# Side-chain changes in a minibinder against a bacterial acetyltransferase

The target was an acetyltransferase from Gammaproteobacteria, and the binder was a 66-residue helical miniprotein.

Target sequence: MNGLNRATFPHYNETPMAISIIETRWDKHEAALRGLRQAVFIKEQHVPEELEWDGEDAAAIHFLALDAEQQPVGCIRLLPTGQISRLCVLSEQRNYGVGSSLLVAAEETARANGMKEIFLHAQTHATSFYEAAGFSVSGGIFMDANIPHRQMFKPLL

Starting binder: QSPEEQMARMTPEQRKNFIADLEKAKKELAEAKKKGASEKEIKEQEAAIKFMEENPSFYTKAETVR

The predicted pose of the binder on its target:
């Protein structure tokens, strides 16, 4: 008999999630991207609206995370410079690997486009998340949109 | 709610990460002062530390970057 031994597990919120990631452009998914960023950055984090909409979206590659019902639950932006930006996940969907999946998708696209490195300005509470993804801190702490940040980078091989 | 109340609502892992990041930021500020960093850089690092001390619950908001 193959016994089902339930090992003691670390405590964490885990629900199996059927998440799909799509690569997209601003003109194809503007409403979904705006809605996600408004909910997280503007409403939750109180980023001033004029700082959130920086004019870079039309030239960027965007990614959407969709749940099993095809509802947008997260996004990330990859600029032509190799900057990762605007990663956000709706609060109910956090800590289920959605952010990691978005980051992997953006990184793979950056690699496929021949970028030699990617970089980002992490809010300080998120630096451990990016370190686990292979990013390294590359500068001191600074303020952006009234929130503390650090620059981090990752060489692409 | 107070910083102490905010910390009480964090998971042990969130609290550990918060404490470690705050300690790192304070060490970096001290080093910047020793190296004669600009007044603007020092004030910005001080503002970030103050934000972190006043808002520990910010460390419950994972998976965001601007």
């Amino acid at each position: 008999m193959n016994g089902l031994n339930r090992a003691t597990f670390p405590h964490y919120n885990e629900t199996p999630m059927a998440i799909s990631i799509i690569e997209t452009r601003w003109d194809k998914h503007e409403a979904a991207l705006r809605g996600l960023r408004q909910a997280v950055f503007i409403k939750e984090q109180h980023v001033p609206e004029e700082l959130e909409w920086d004019g870079e979206d039309a030239a960027a590659i965007h990614f959407l995370a969709l749940d099993a019902e095809q509802q947008p639950v997260g996004c990330i932006r990859l600029l032509p410079t190799g900057q990762i930006s605007r990663l956000c996940v709706l609060s109910e969907q956090r800590n289920y690997g959605v952010g990691s999946s978005l980051l992997v998708a953006a990184e793979e696209t950056a690699r496929a486009n021949g970028m030699k490195e990617i970089f980002l300005h992490a809010q300080t509470h998120a630096t451990s998340f990016y370190e686990a993804a292979g990013f390294s801190v590359s500068g001191g702490i600074f303020m952006d949109a009234n929130i503390p940040h650090r620059q981090m980078f990752k060489p692409l091989l | 709610q107070s910083p102490e109340e905010q910390m009480a609502r964090m998971t042990p892992e969130q609290r550990k990460n918060f404490i470690a990041d705050l300690e790192k930021a304070k060490k970096e500020l001290a080093e910047a002062k020793k190296k004669g960093a600009s007044e603007k850089e020092i004030k910005e690092q001080e503002a970030a530390i103050k934000f972190m001390e006043e808002n520990p619950s910010f460390y419950t908001k994972a998976e965001t970057v601007r």

The target site had two parts. On one side lay the nonpolar Ile141, Phe142, Met143, Ile147 and Pro148, with Arg150 nearby; in the starting design these met the binder's second, third and fourth helices. On the other, target His125, Phe129, Tyr130, Arg86 and Leu87 received the end of the fourth helix and the C-terminal tail. All structures and binding outcomes below were predicted by computer rather than measured. Each candidate was compared with the baseline, the best design up to that point.

## 1. Positions 21 and 66

Following the changes of aspartate 21 to valine and arginine 66 to tryptophan, the binder was predicted to bind about as tightly as the baseline. Asp21 had only grazed target Thr124, but the terminal Arg66 had formed a salt bridge with target Glu52 and hydrogen bonds to the target backbone. Neither replacement held a steady contact. The arginine's network may therefore have been worth little, although a new contact between binder Met52 and target Thr124 could have compensated. The baseline was kept.

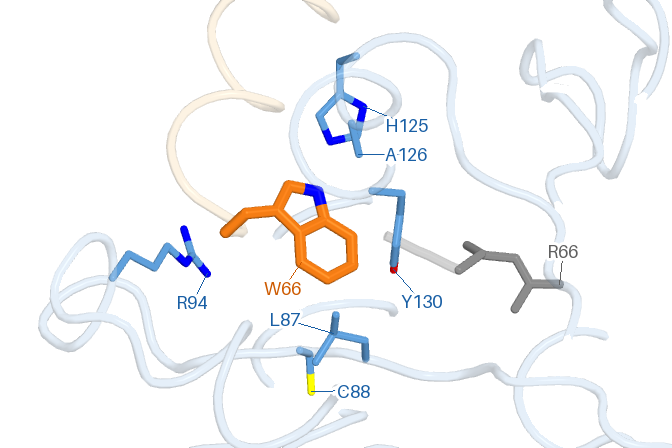
Arginine 66 to tryptophan near target Leu87, Arg94 and His125, with the old binder overlaid on the new pose (old side chain gray, new orange, target blue). These views use one predicted model apiece and draw its polar contacts as dashes; the text goes by what most predictions agree on, which may be fewer bonds.

## 2. Positions 48 and 61

The binder with alanine 48 changed to glutamine and lysine 61 to leucine was expected to bind less avidly than the baseline. Ala48, in the third helix, had rested against target Ile141, while Lys61, in the fourth, had lain along target His125. The variant could not be placed reliably, leaving its contacts unknown. Glutamine may have been too large and polar beside the isoleucine.

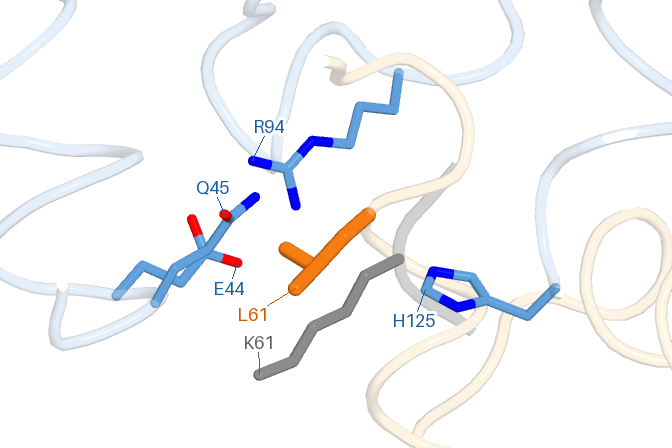
Lysine 61 to leucine, with target Glu44, Gln45, Arg94 and His125.

## 3. Positions 25 and 28

Our calculations indicated that changing alanine 25 to isoleucine and glutamate 28 to lysine disfavored complex formation. In the second helix, Ala25 had just reached target Ile141, and Glu28 had formed a salt bridge with target Arg150. No dependable pose emerged, but the charge reversal plausibly turned attraction into repulsion.

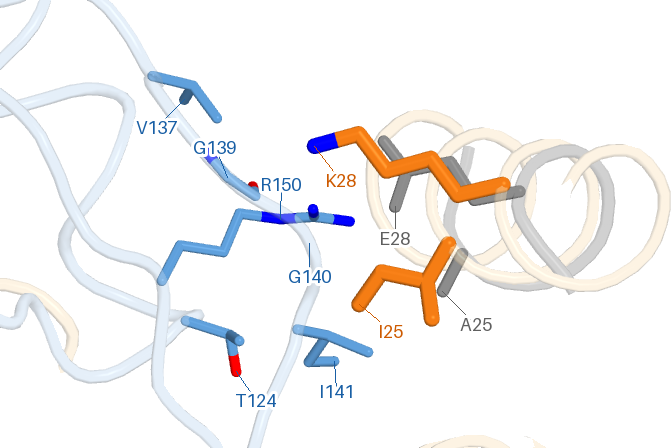
Glutamate 28 to lysine and alanine 25 to isoleucine, overlaid on the earlier pose near target Ile141 and Arg150.

## 4. Positions 48 and 61

Binding was assessed with alanine 48 changed to isoleucine and lysine 61 to glutamate; this variant was predicted to bind less strongly than the baseline. Its placement was uncertain. Isoleucine may have crowded target Ile141, or the new carboxylate may have been repelled by target Glu44.

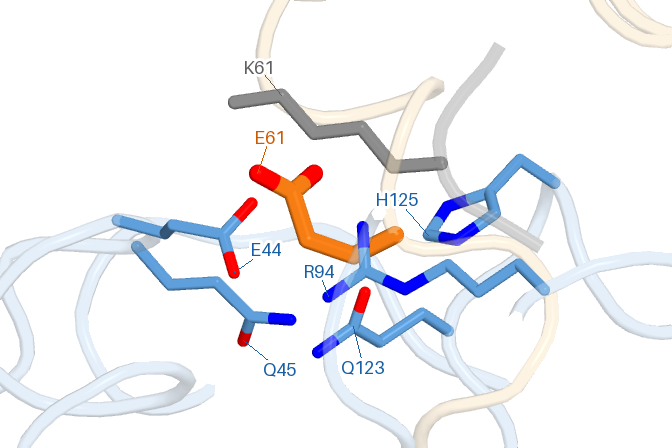
Lysine 61 to glutamate, with target Glu44, Arg94 and His125.

## 5. Positions 24 and 48

Between the baseline and the variant changing lysine 24 to glutamine and alanine 48 to valine, the better predicted binder was the baseline. Lys24 had made only marginal contact with target Arg150. The variant's pose was unresolved, though even valine may have exceeded the space beside target Ile141.

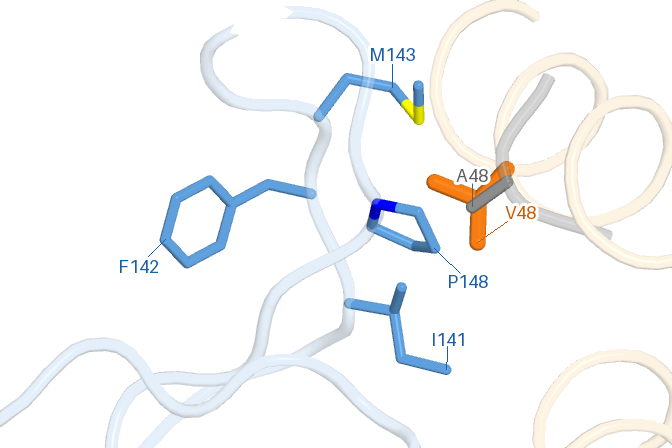
Alanine 48 to valine, with target Ile141, Met143 and Pro148.

## 6. Positions 48 and 59

The binder bearing changes of alanine 48 to aspartate and tyrosine 59 to glutamate engaged the target less tightly than the baseline in the model. Tyr59, in the fourth helix, had hydrogen-bonded to target Thr124 and leaned against His125. No trustworthy complex formed, perhaps because one carboxylate faced a nonpolar patch and the other replaced an aromatic ring.

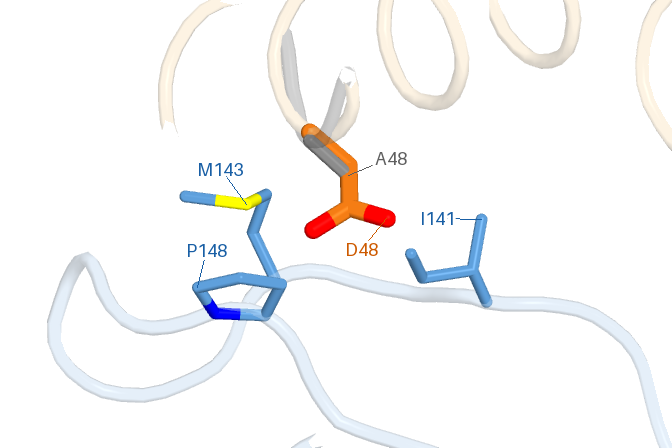
Alanine 48 to aspartate, overlaid on the earlier pose near target Ile141, Met143 and Pro148.

## 7. Positions 44 and 58

Following the changes of glutamate 44 to tyrosine and phenylalanine 58 to alanine, the binder was predicted to bind less tightly. Binder Glu44 had lain across target Phe142 and Met143, hydrogen-bonding to the latter's backbone, and Phe58 had covered target Ile147. The variant had no settled pose; losing either the carboxylate or the nonpolar cover could have been responsible.

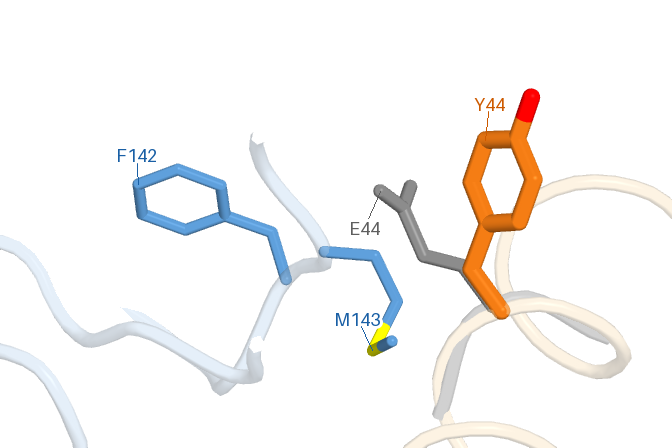
Glutamate 44 to tyrosine, overlaid on the earlier pose near target Phe142 and Met143.

## 8. Positions 48 and 62

The binder with alanine 48 changed to methionine and alanine 62 to valine was expected to bind less avidly than the baseline. Ala62, at the start of the tail, had skirted target Arg94, Asn95 and His125. The new contacts could not be established, but both changes added bulk where room may have been scarce.

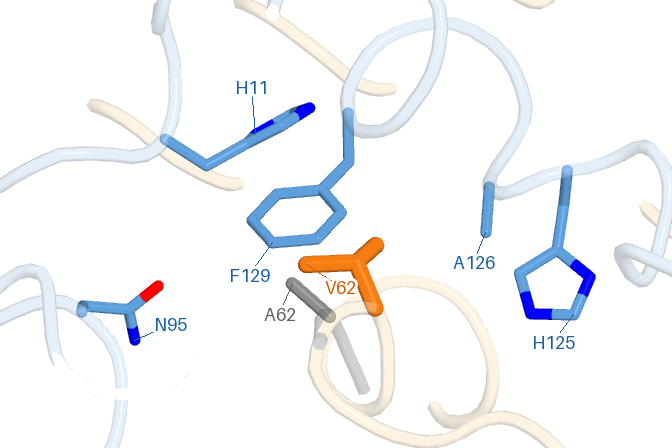
Alanine 62 to valine, with target Asn95, His125 and Phe129.

## 9. Positions 59 and 65

Our calculations indicated that changing tyrosine 59 to phenylalanine and valine 65 to lysine disfavored association. Val65 had been nestled among target Leu87, Leu120 and Tyr130, a setting in which a charge would probably be costly. Phenylalanine also lacked the hydroxyl available to target Thr124. The pose was too uncertain to distinguish these explanations.

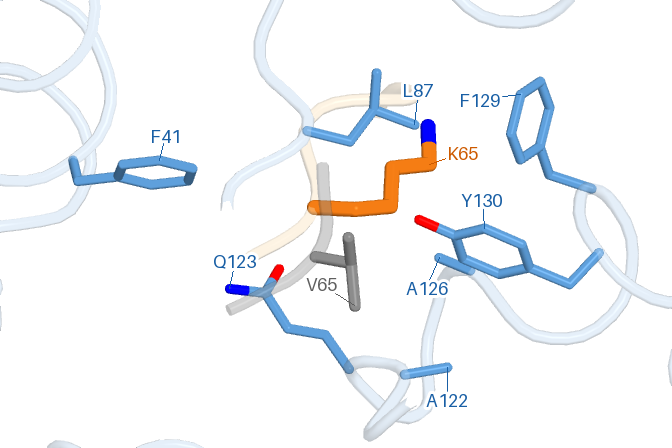
Valine 65 to lysine, with target Leu87, Phe129 and Tyr130.

## 10. Positions 24 and 44

Binding was assessed with lysine 24 changed to serine and glutamate 44 to methionine; the variant was predicted to bind less strongly than the baseline. It found no reliable placement. Like tyrosine before it, methionine removed the carboxylate, suggesting that the hydrogen bond to the backbone of target Met143 mattered.

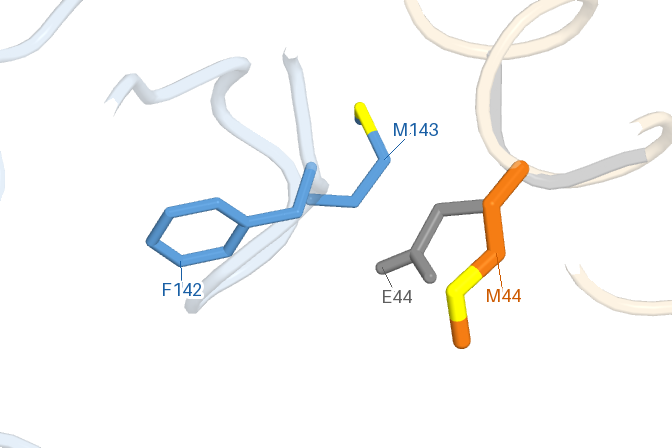
Glutamate 44 to methionine, overlaid on the earlier pose near target Phe142 and Met143.

## 11. Positions 28 and 59

Between the baseline and the variant changing glutamate 28 to glutamine and tyrosine 59 to isoleucine, the model preferred the baseline. The variant's position remained doubtful. Glutamine could not form a salt bridge with target Arg150, and isoleucine offered target Thr124 and His125 neither hydroxyl nor ring.

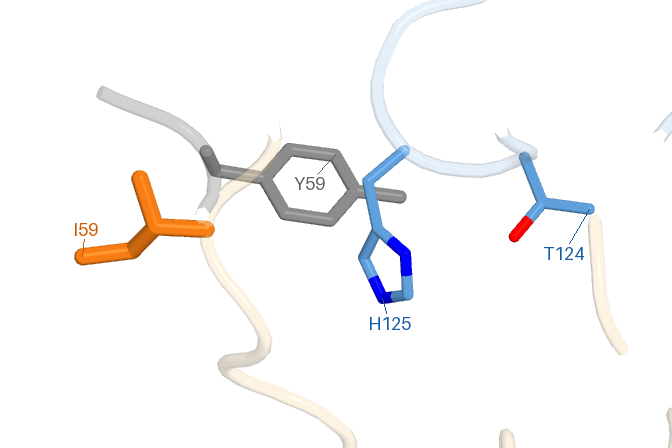
Tyrosine 59 to isoleucine, with target Thr124 and His125.

## 12. Positions 24 and 63

The binder bearing changes of lysine 24 to tryptophan and glutamate 63 to tryptophan was computed to engage the target less tightly than the baseline. Glu63, in the tail, had rested against target Phe129. An aromatic partner might seem suitable there, but no convincing pose resulted, and either indole may have been too bulky.

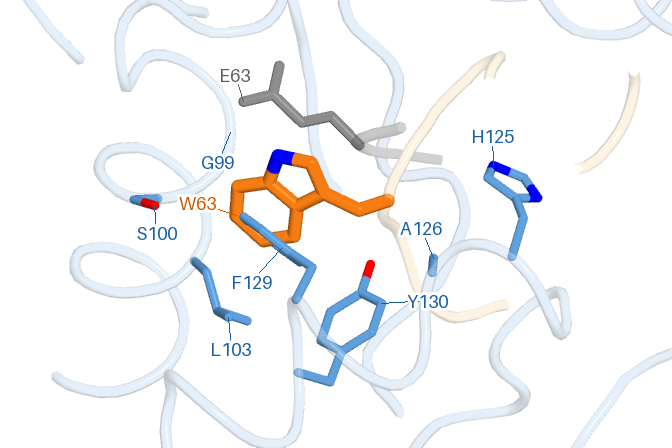
Glutamate 63 to tryptophan, overlaid on the earlier pose near target Gly99, Phe129 and Tyr130.

## 13. Positions 28 and 62

Following the changes of glutamate 28 to aspartate and alanine 62 to methionine, the binder was predicted to bind less tightly, and its pose was indeterminate. Aspartate retained the charge but may have fallen short of target Arg150, while methionine, like valine, enlarged position 62.

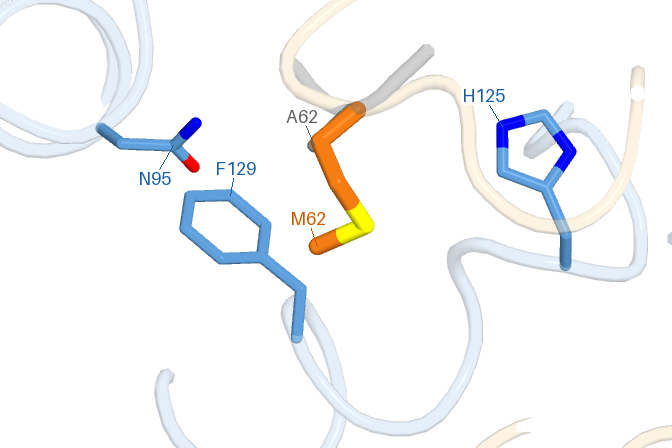
Alanine 62 to methionine, with target Asn95, His125 and Phe129.

## 14. Positions 28 and 64

The binder with glutamate 28 changed to tyrosine and threonine 64 to serine was expected to bind less avidly than the baseline. Thr64, in the tail, had hydrogen-bonded to target Gln45, Gln123 and His125. Serine preserved the hydroxyl, so the lost salt bridge to target Arg150 seemed the likelier cause, though no firm pose supported this. The starting design remained the baseline.

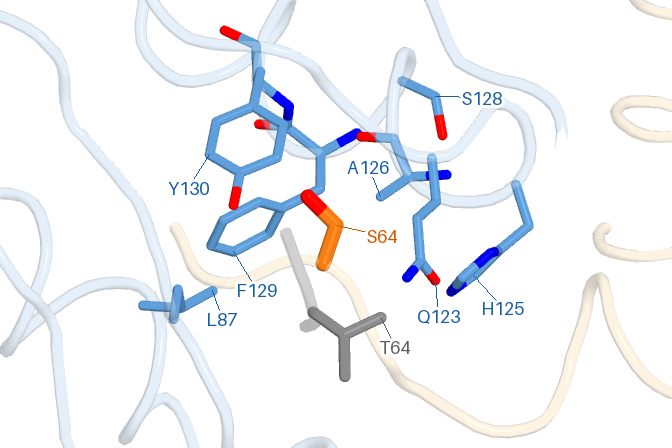
Threonine 64 to serine, overlaid on the earlier pose near target Gln123, His125 and Phe129.

## 15. Positions 61 and 64

Our calculations indicated that changing lysine 61 to methionine and threonine 64 to glutamine favored complex formation. Met61 kept the backbone hydrogen bond to target His125 and settled against target Glu44 and Gln45. Its unbranched, neutral chain may have fitted better than leucine or glutamate. Gln64 exchanged threonine's hydrogen bonds for light contacts, including with target Val40 and Arg94, while binder Glu63 gained a hydrogen bond to the backbone of target Asn95. The two effects could not be separated, and both changes entered the baseline.

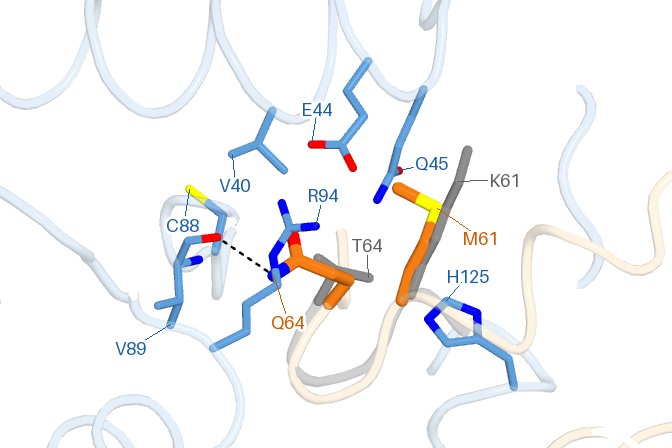
Threonine 64 to glutamine and lysine 61 to methionine, with target Val40, Glu44, Gln45 and His125.

## 16. Positions 45 and 62

Binding was assessed with glutamine 45 changed to isoleucine and alanine 62 to glycine; the variant was predicted to bind more strongly than the baseline. Binder Gln45, in the third helix, had by then only brushed target Ile141, whereas isoleucine made full nonpolar contact with it. Gly62 scarcely met the target but may have helped the tail turn. Binder Lys24, Ala47 and Met52 also gained contacts with target Arg150, Met143 and Thr124, respectively. Both changes were carried forward.

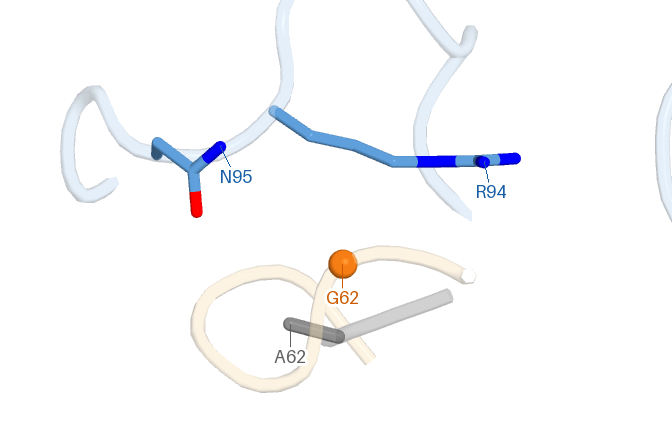
Alanine 62 to glycine, with target Arg94 and Asn95.

## 17. Positions 17 and 66

Between the baseline and the variant changing asparagine 17 to lysine and arginine 66 to tyrosine, the better predicted binder was the variant, by a wide margin. Asn17, in the second helix, had hardly reached target Ser128. The longer lysine lay along target His125 and hydrogen-bonded to Thr127 and the Thr124 backbone. Arg66 had no steady contact in this baseline, whereas tyrosine fitted against target Phe41, Arg86 and Gln123. Binder Glu28 also gained a hydrogen bond to the backbone of target Ile141. Either change could have driven the gain, and both were retained.

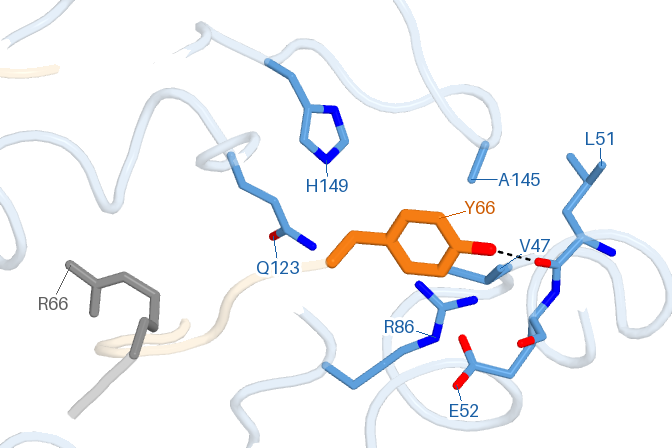
Arginine 66 to tyrosine near target Glu52, Arg86 and Gln123, with the old binder overlaid on the new pose.

## 18. Positions 17 and 66

The binder bearing changes of lysine 17 to glutamine and tyrosine 66 to arginine was computed to engage the target far less tightly than the baseline. Gln17 lost the lysine's hydrogen bonds and merely grazed target Ser128. Arg66 recovered its salt bridge with target Glu52 and its backbone hydrogen bonds, but placed a positive charge beside target Arg86. That network evidently did not make up for losing the lysine and tyrosine together, and the baseline stood.

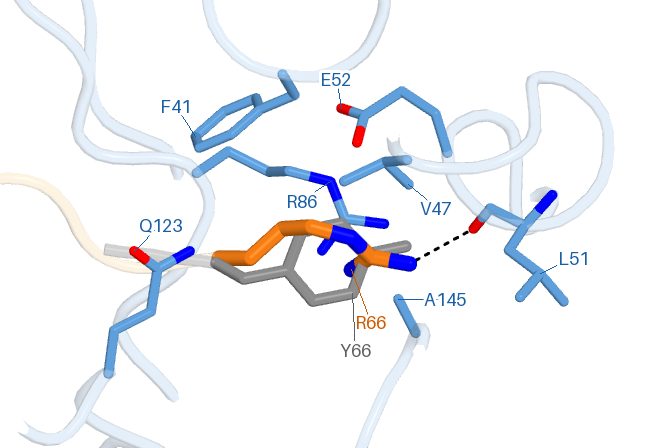
Tyrosine 66 to arginine, with target Phe41, Glu52 and Arg86.

## The final design and the target's preferences

The best design was candidate 17, which carried Lys17, Ile45, Met61, Gly62, Gln64 and Tyr66. It was predicted to bind far better than the starting design, with a confidently modelled interface.

Final binder: QSPEEQMARMTPEQRKKFIADLEKAKKELAEAKKKGASEKEIKEIEAAIKFMEENPSFYTMGEQVY

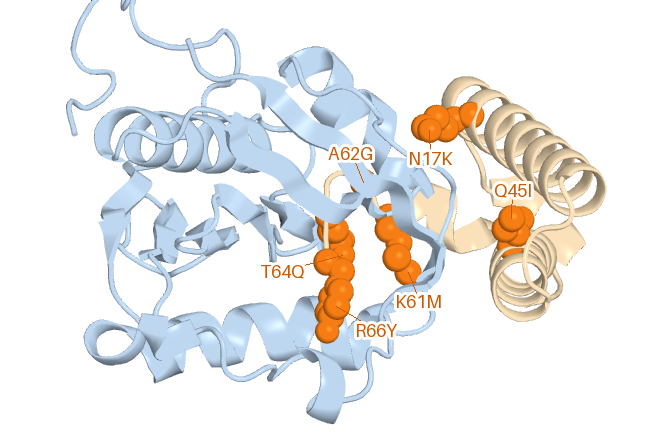
The final complex, with the target pale blue, the binder pale orange and the side chains that differ from the start as orange spheres.

Because changes came in pairs, preferences at single positions remained inferences. Over the target's nonpolar patch from Ile141 to Pro148, the predictions favored a binder with isoleucine at 45, a small alanine at 48 and phenylalanines at 51 and 58, the first of which was never varied. Glutamates at 28 and 44 anchored the edges, at target Arg150 and the Met143 backbone. Around target Thr124 and His125, they favored a long hydrogen-bond donor, lysine, at 17 and tyrosine at 59. Methionine at 61 led into a tail with glycine at 62, glutamate at 63, glutamine at 64, a nonpolar valine at 65 and tyrosine at 66 beside target Phe41 and Arg86.

The predictions argued against enlarging positions 48 or 62, replacing Glu28, Glu44 or Tyr59, putting a charge at 65, and giving up Lys17 and Tyr66 together.